# Tuning an antibody against a bacterial zinc-finger protein

The target is a putative zinc-finger domain-containing protein from bacteria.

Target sequence: MNCREIAEFLNDYVAGTLPDAIHSEFEEHLALCPDCQAYLDGYRKTIALLGELSRAAAADAPPAPEDLIQAILAARQRH

Starting antibody Fv, with VH and VL each numbered sequentially: VH: EVQLVESGGGLVQPGGSLRLSCAASGFTFSDYWMVWVRQAPGKGLEWVAFITRSGDKTYYADTMKGRFTISRDNSKNTLYLQMNSLRAEDTAVYYCTRLGYGRKGIHVWGQGTLVTVSS VL: DIQMTQSPSSLSASVGDRVTITCSASSSVLEVYWYQQKPGKSPKPWIYRTSNLESGVPSRFSGSGSGTDFTLTISSLQPEDFATYYCQHLSGGRLTFGQGTKVEIK

The two are predicted to dock like this:
């Protein structure tokens, strides 16, 4: 496995969806390549930051418009 | 049972040479990366050398550069450390170790073999 | 090369105390590993990838940190926890140990 393949498989590795043989090759490359370790570290930090921003945005979200709520309720009642 | 058994330690004079061996059993030796770690009496752990599964890549601590050679014979389930130009500061217990799958670091340690470098 | 510096070099604590050991890297690292060693014994793997306890490690142990600063914490020290603890990093095929932290009975 080379550095380009690390970048291609990174999302699947973090999601835990790599087949066992590819997962093993991915982890072996990480032990030998400082640049790929830095790449994974940056990826994990970015995901953590995006999670924090999503929670902050949700805390400030306005309530749903009453018109939309009434439209949904009216649609449910047709049956 | 997984075992690593070091041998070849002993007393040697400064400037001398010594070859350590590590017999591996209870696992498929060729599947694992291997590491030598040493510990001087009363001191901390010090990494010595690292070798990949096939032996195609080797890495050394700077203080051992050019003096020590790590190698393996996968047909004999044996890890080696050739030590040349030995110095008093090389006196230590030398551990044969195995890296674990899944980025678990060093998870199997031998009991160690003592190397003493003294006049 | 990345250097790993542990603090403190030694500490004295009583049973039941909360103990924190730090490991500082000379530059940012992905993760660290921790080992426990008792006198006359080979080291044991203790914590891998910063925060994952090895099998058989009591839940009073925890690991945390990122970047350059990592910690091993014992929430309530027990008699069997008196040992020397080492942090370690692996990158580029090179392993680097901290100098160790000896935990002693007060």
């Amino acid at each position: 496995m080379n550095c380009r393949e690390i970048a291609e498989f990174l999302n699947d590795y973090v999601a835990g969806t790599l087949p066992d043989a590819i997962h093993s090759e991915f982890e072996e490359h990480l032990a030998l390549c400082p640049d790929c370790q830095a790449y994974l570290d940056g990826y994990r930090k970015t995901i953590a930051l995006l999670g924090e921003l999503s929670r902050a945005a949700a805390a400030d979200a306005p309530p749903a418009p009453e018109d939309l709520i009434q439209a949904i309720l009216a649609a449910r009642q047709r049956h | 049972e997984v075992q690593l058994v070091e041998s070849g330690g002993g007393l040697v004079q400064p400037g001398g040479s010594l070859r350590l061996s590590c017999a591996a059993s209870g696992f498929t030796f060729s599947d694992y990366w291997m590491v030598w770690v040493r510990q001087a009496p009363g001191k901390g752990l010090e990494w010595v050398a690292f070798i990949t599964r096939s032996g195609d890549k080797t890495y050394y601590a700077d203080t051992m550069k050019g003096r020590f050679t790590i190698s393996r014979d996968n047909s004999k389930n044996t890890l080696y450390l050739q030590m040349n130009s030995l110095r008093a500061e090389d006196t230590a217990v030398y551990y044969c170790t195995r890296l674990g799958y899944g980025r678990k670091g060093i998870h199997v340690w031998g009991q160690g073999t003592l190397v003493t470098v003294s006049s | 090369d990345i250097q790993m510096t542990q603090s403190p070099s030694s500490l004295s604590a009583s049973v039941g105390d909360r103990v924190t050991i730090t490991c500082s890297a000379s530059s940012s690292v992905l993760e660290v590993y921790w080992y426990q060693q008792k006198p006359g014994k080979s080291p044991k793997p203790w914590i891998y990838r910063t925060s994952n306890l090895e099998s058989g490690v009591p839940s009073r142990f925890s690991g945390s940190g990122s970047g350059t600063d990592f910690t091993l914490t014992i929430s309530s020290l027990q008699p069997e926890d008196f040992a020397t603890y080492y942090c370690q990093h692996l990158s580029g095929g090179r392993l680097t140990f901290g100098q160790g932290t000896k935990v002693e009975i007060k």

Every structure here is a computed model, and every binding outcome is a prediction rather than a measurement.

Step 1. Phenylalanine in place of VL Leu30, in CDR-L1, brings much weaker predicted binding. The leucine rests against target Gln37, Leu40 and Asp41, where a rigid ring may be too bulky. The variant has no reliable pose from which to read new contacts. The starting design remains the template, the best so far and the base for the next swap.

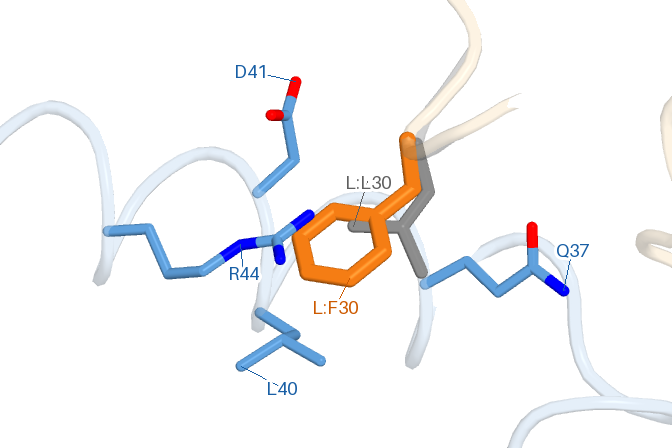
Phenylalanine (orange) in place of VL Leu30 (gray), overlaid on the template's pose, with target Gln37, Leu40, Asp41 and Arg44 (blue). In every panel, a dashed line is a polar contact in that particular model; a bond that most other predictions lack is treated as absent in the text.

Step 2. With leucine in place of VH Tyr59, in CDR-H2, modeled affinity drops far below the template's. The tyrosine lies against target Leu32, while the variant cannot be placed with confidence. Leucine is hydrophobic too, but probably lacks the ring's reach and flat face. Tyrosine stays.

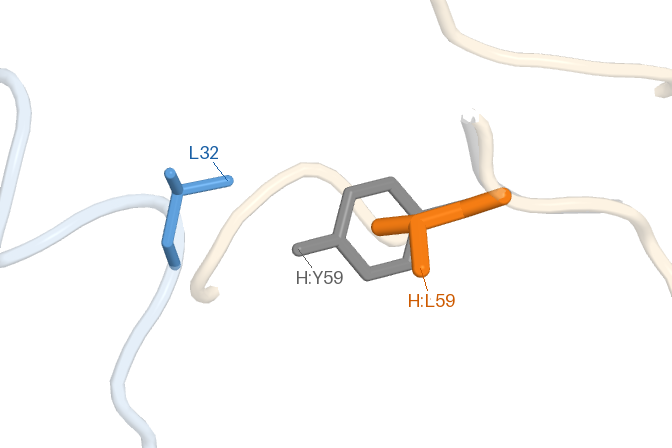
Leucine in place of VH Tyr59, overlaid on the template's pose near target Leu32.

Step 3. Given isoleucine in place of VL Leu90, in CDR-L3, the variant is expected to bind far less well than the template. Leucine covers target Ala31 and makes a backbone hydrogen bond with target Gln37. Isoleucine is the same size but branches closer to the backbone, which could disturb both contacts, though its pose is uncertain.

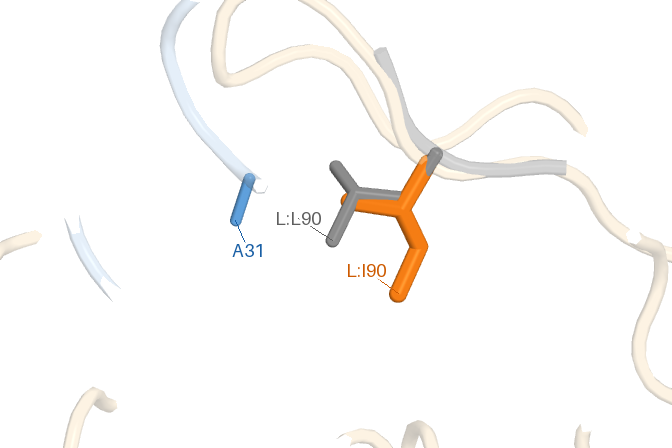
Isoleucine in place of VL Leu90, beside target Ala31.

Step 4. Glutamine in place of VH Arg53 (CDR-H2) and aspartate in place of VL Glu31 (CDR-L1) together weaken predicted binding sharply. The arginine forms a salt bridge with target Glu28, and the glutamate just grazes target Arg44. No dependable pose emerges. Losing the charge pair is a plausible cause, but neither swap is tested alone.

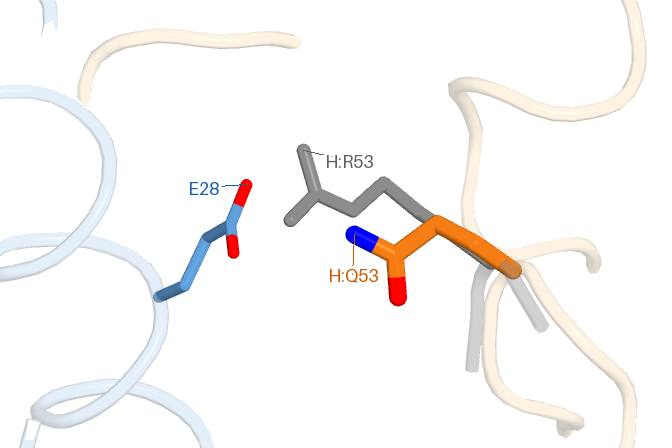
Glutamine in place of VH Arg53, overlaid on the template's pose near target Glu28.

Step 5. With isoleucine in place of VH Tyr101 (CDR-H3) and aspartate in place of VL Gly93 (CDR-L3), computed affinity falls steeply from the template's. The tyrosine only brushes target Ser24, while the glycine hydrogen-bonds to target Ala31, backbone to backbone. Glycine allows loop shapes that aspartate may resist, but with two swaps and an unresolved pose, the cause stays open.

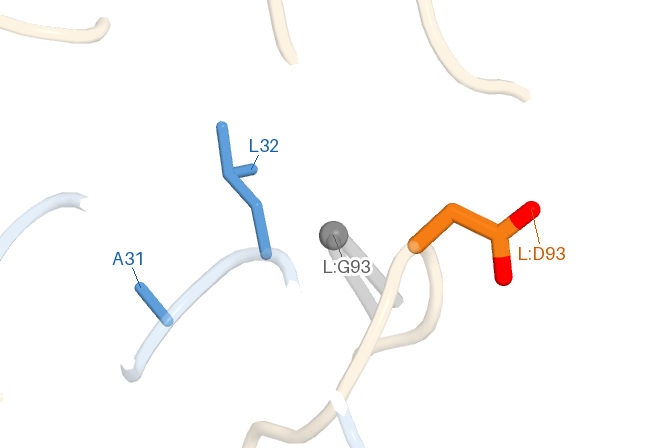
Aspartate in place of VL Gly93, overlaid on the template's pose near target Ala31 and Leu32.

Step 6. Given aspartate in place of VH His107 (CDR-H3) and valine in place of VL Leu95 (CDR-L3), the variant is expected to bind better than the template. Neither position touches the target consistently, before or after. Elsewhere, VH Tyr101 gains packing and a hydrogen bond with target His23, and VH Arg103 settles against target Tyr13. The pair may act indirectly by adjusting the loops, and both swaps enter the template.

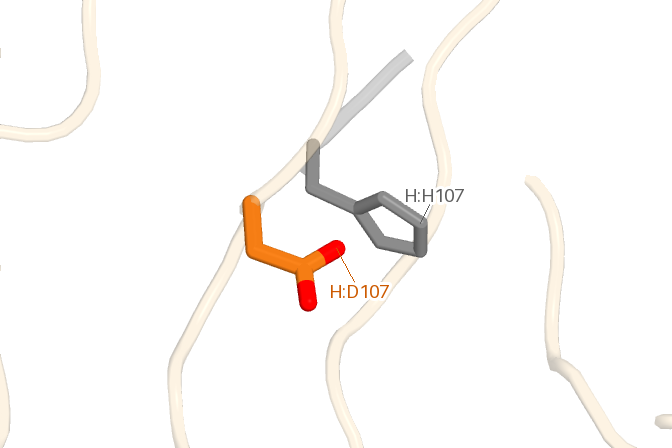
Aspartate in place of VH His107, with no target residue close enough to show.

Step 7. Serine in place of VL Leu30 greatly weakens predicted binding. In the updated template, this leucine lies against target Gln37, Leu40, Asp41 and Arg44, with a backbone hydrogen bond to that arginine. The variant's placement is unclear, but small, polar serine probably leaves much of this patch uncovered. Leucine stays.

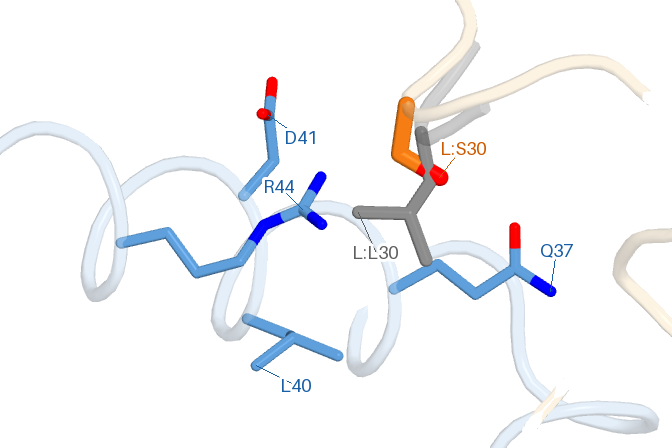
Serine in place of VL Leu30, overlaid on the template's pose near target Gln37, Leu40, Asp41 and Arg44.

Step 8. With tyrosine in place of VH Arg103 (CDR-H3) and arginine in place of VL Ser91 (CDR-L3), modeled affinity is far lower than the template's. VH Arg103 sits near the like charge of target Arg44, yet it hydrogen-bonds to target Tyr13 and leans on that residue and target Glu27. The serine skims target Ala31, Pro34 and Gln37. Without a trustworthy pose, lost contacts in VH and added bulk in VL are both possible causes.

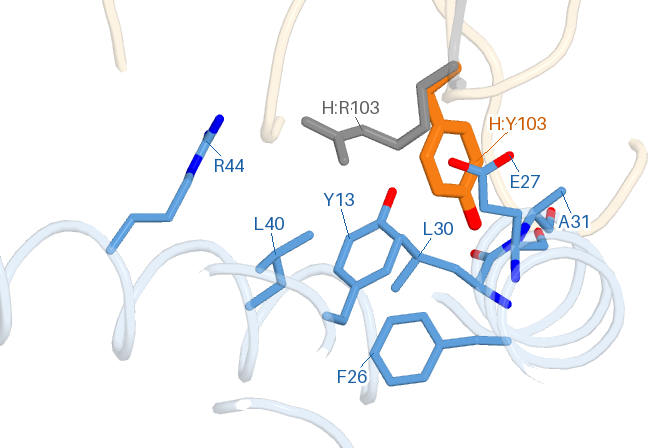
Tyrosine in place of VH Arg103, overlaid on the template's pose among target residues including Tyr13, Glu27 and Arg44.

Step 9. Given isoleucine in place of VL Leu30, binding is expected to fall far short of the template's. Leucine's contacts along the target helix from Gln37 to Arg44 give way to an uncertain pose. Larger, smaller and now equal-sized replacements all fare poorly, suggesting that leucine's particular shape matters.

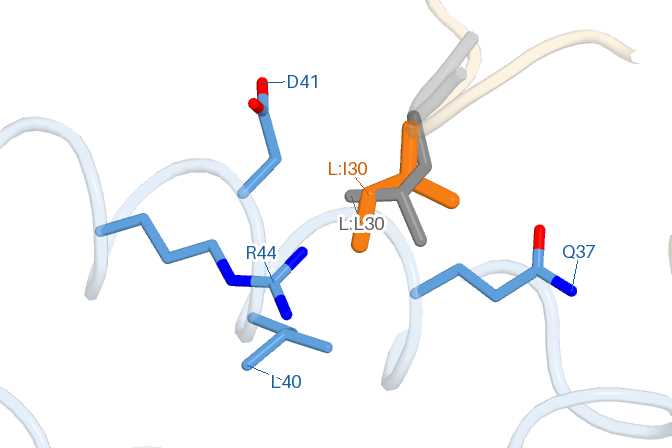
Isoleucine in place of VL Leu30, beside target Gln37, Leu40, Asp41 and Arg44.

Step 10. The predicted consequence of histidine in place of VL Gly92, in CDR-L3, is much weaker binding. This glycine's backbone hydrogen-bonds to that of target Ala31. Such a close approach may leave no room for a ring, and the variant finds no convincing pose.

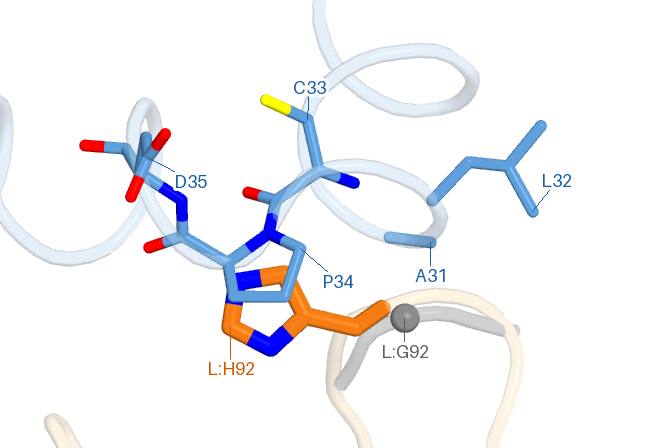
Histidine in place of VL Gly92, overlaid on the template's pose near target Ala31 through Asp35.

Step 11. With phenylalanine in place of VL Leu30 again, now on the updated template, computed affinity is greatly diminished. Leucine's packing and its backbone hydrogen bond with target Arg44 have no reliable counterpart in the variant. The swaps from step 6 apparently make the ring no easier to accommodate.

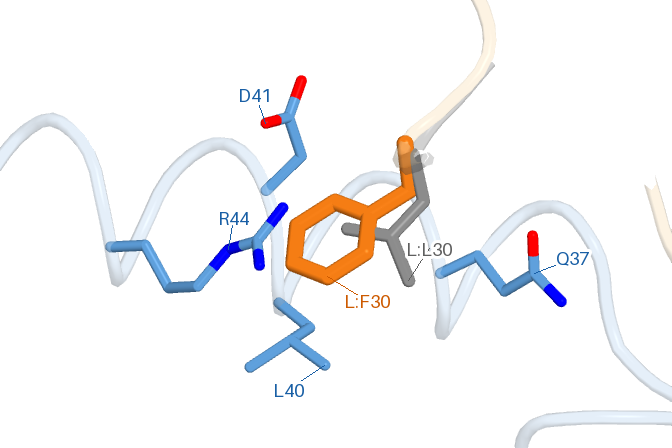
Phenylalanine in place of VL Leu30, overlaid on the template's pose near target Gln37, Leu40, Asp41 and Arg44.

Step 12. Given histidine in place of VL Leu90, the variant is expected to trail the template badly in binding. Its contacts are uncertain, but a polar ring seems a poorer partner than leucine for the methyl group of target Ala31. Taken with step 3, this points to a need for shape as well as hydrophobicity.

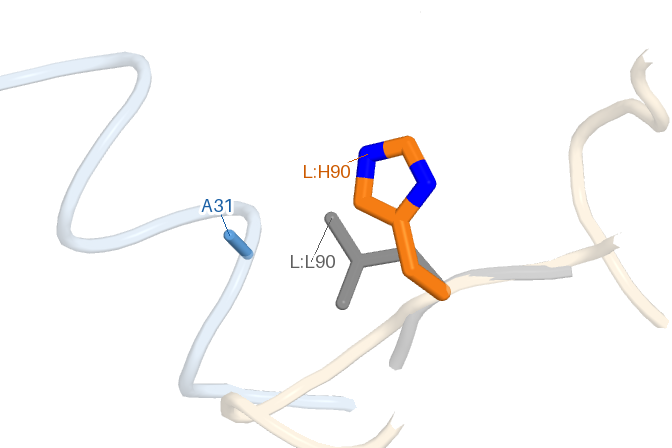
Histidine in place of VL Leu90, overlaid on the template's pose near target Ala31.

Step 13. Leucine in place of VH Ile106, in CDR-H3, strengthens predicted binding. Neither residue keeps steady contact with the target, so the contacts do not explain the gain. The swap joins those from step 6 in the template.

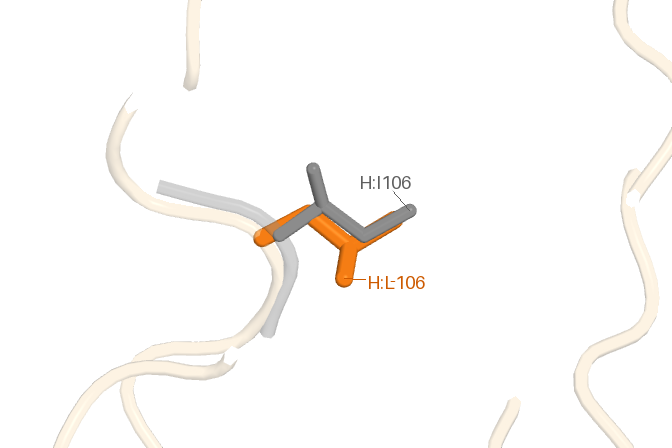
Leucine in place of VH Ile106, with no target residue close enough to show.

Step 14. With tryptophan in place of VH Phe50 (CDR-H2) and aspartate in place of VH Tyr101, modeled affinity sinks far below the template's. The phenylalanine lightly touches target Leu32, while the tyrosine now hydrogen-bonds to target Asp20 and His23 and rests on the latter. Aspartate could be repelled by this acidic neighborhood, or tryptophan could crowd the interface. The pose is unresolved, and neither swap is kept.

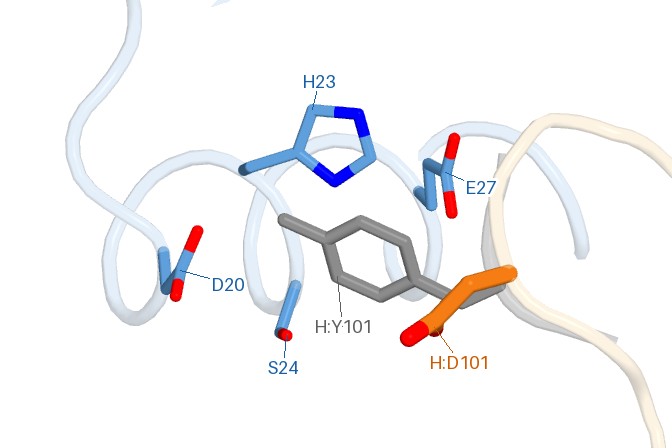
Aspartate in place of VH Tyr101, overlaid on the template's pose near target Asp20, His23, Ser24 and Glu27.

Step 15. Given tryptophan in place of VH Tyr59, the variant is expected to bind much more weakly than the template. Tyrosine packs against target Leu32, whereas tryptophan yields no credible pose. Since leucine also loses here, the site seems to prefer tyrosine's dimensions over just any hydrophobic or aromatic group.

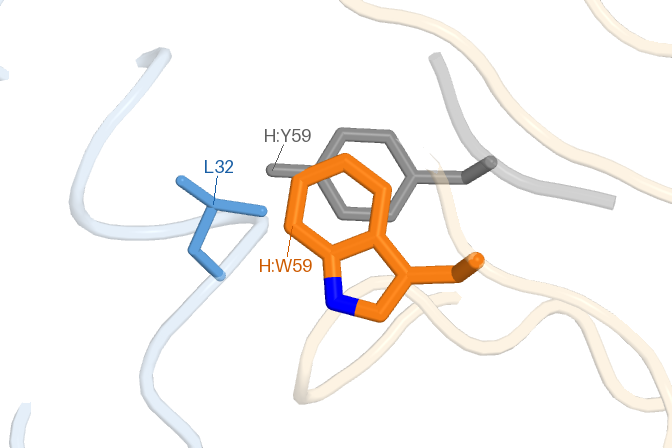
Tryptophan in place of VH Tyr59, beside target Leu32.

Step 16. Methionine in place of VH Trp33, in CDR-H1, brings much stronger predicted binding. Methionine keeps the packing against target Glu28 and Ala31, but gives up tryptophan's hydrogen bond to that glutamate and its contact with target Leu32. In return, VH Thr52 meets target Leu32, and VH Arg53 adds packing and a backbone hydrogen bond with target Glu28. The slimmer, flexible side chain may let CDR-H2 settle closer. The swap is kept.

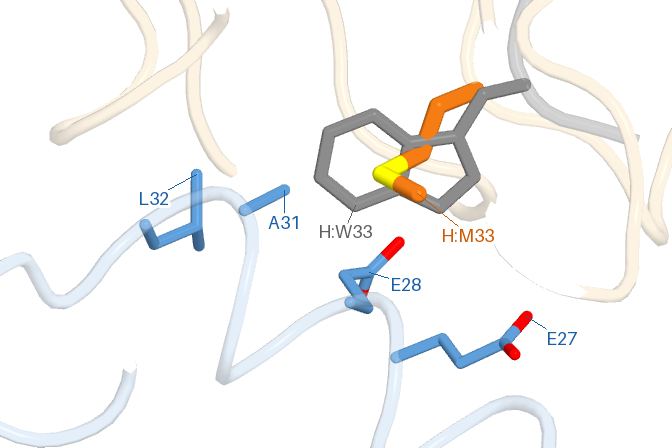
Methionine in place of VH Trp33, beside target Glu27, Glu28, Ala31 and Leu32.

The best design overall carries VH Met33, Leu106 and Asp107 together with VL Val95. Its modeled interface is confident, and it is predicted to bind far better than the start.

Final sequence: VH: EVQLVESGGGLVQPGGSLRLSCAASGFTFSDYMMVWVRQAPGKGLEWVAFITRSGDKTYYADTMKGRFTISRDNSKNTLYLQMNSLRAEDTAVYYCTRLGYGRKGLDVWGQGTLVTVSS VL: DIQMTQSPSSLSASVGDRVTITCSASSSVLEVYWYQQKPGKSPKPWIYRTSNLESGVPSRFSGSGSGTDFTLTISSLQPEDFATYYCQHLSGGRVTFGQGTKVEIK

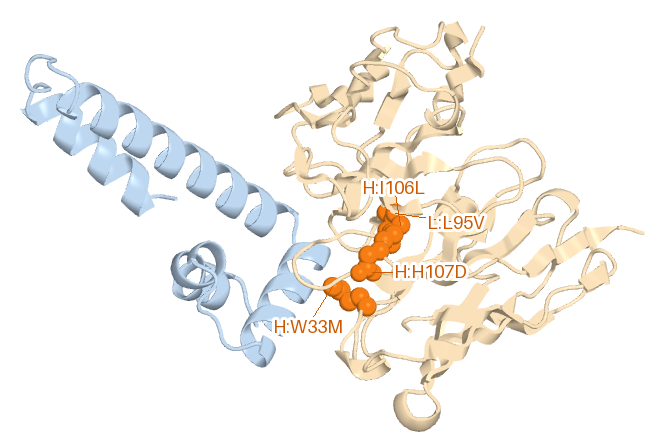
The final complex, with the target pale blue, the binder pale orange and side chains that differ from the start as orange spheres.

So what does this target want from a binder? Around target Ala31 and Leu32, the predictions favor closely fitted hydrophobic side chains: flexible VH Met33, aromatic VH Phe50 and Tyr59, and VL Leu90, with VL Gly92 and Gly93 bringing the backbone close. Along the target helix from Gln37 to Arg44, they favor VL Leu30 over every replacement tried.

The favored polar contacts pair VH Arg53 with target Glu28, VH Tyr101 with target Asp20 and His23, VH Arg103 with target Tyr13 and Glu27, and VL Glu31 with target Arg44. Those binder positions change only in double swaps, so their individual worth is less certain.

The predictions argue against reshaping the contacting leucines, resizing VH Tyr59 or adding side chains to the CDR-L3 glycines. They favor keeping those contacts, trimming bulk at VH position 33 and adjusting loop residues that make no steady contact with the target.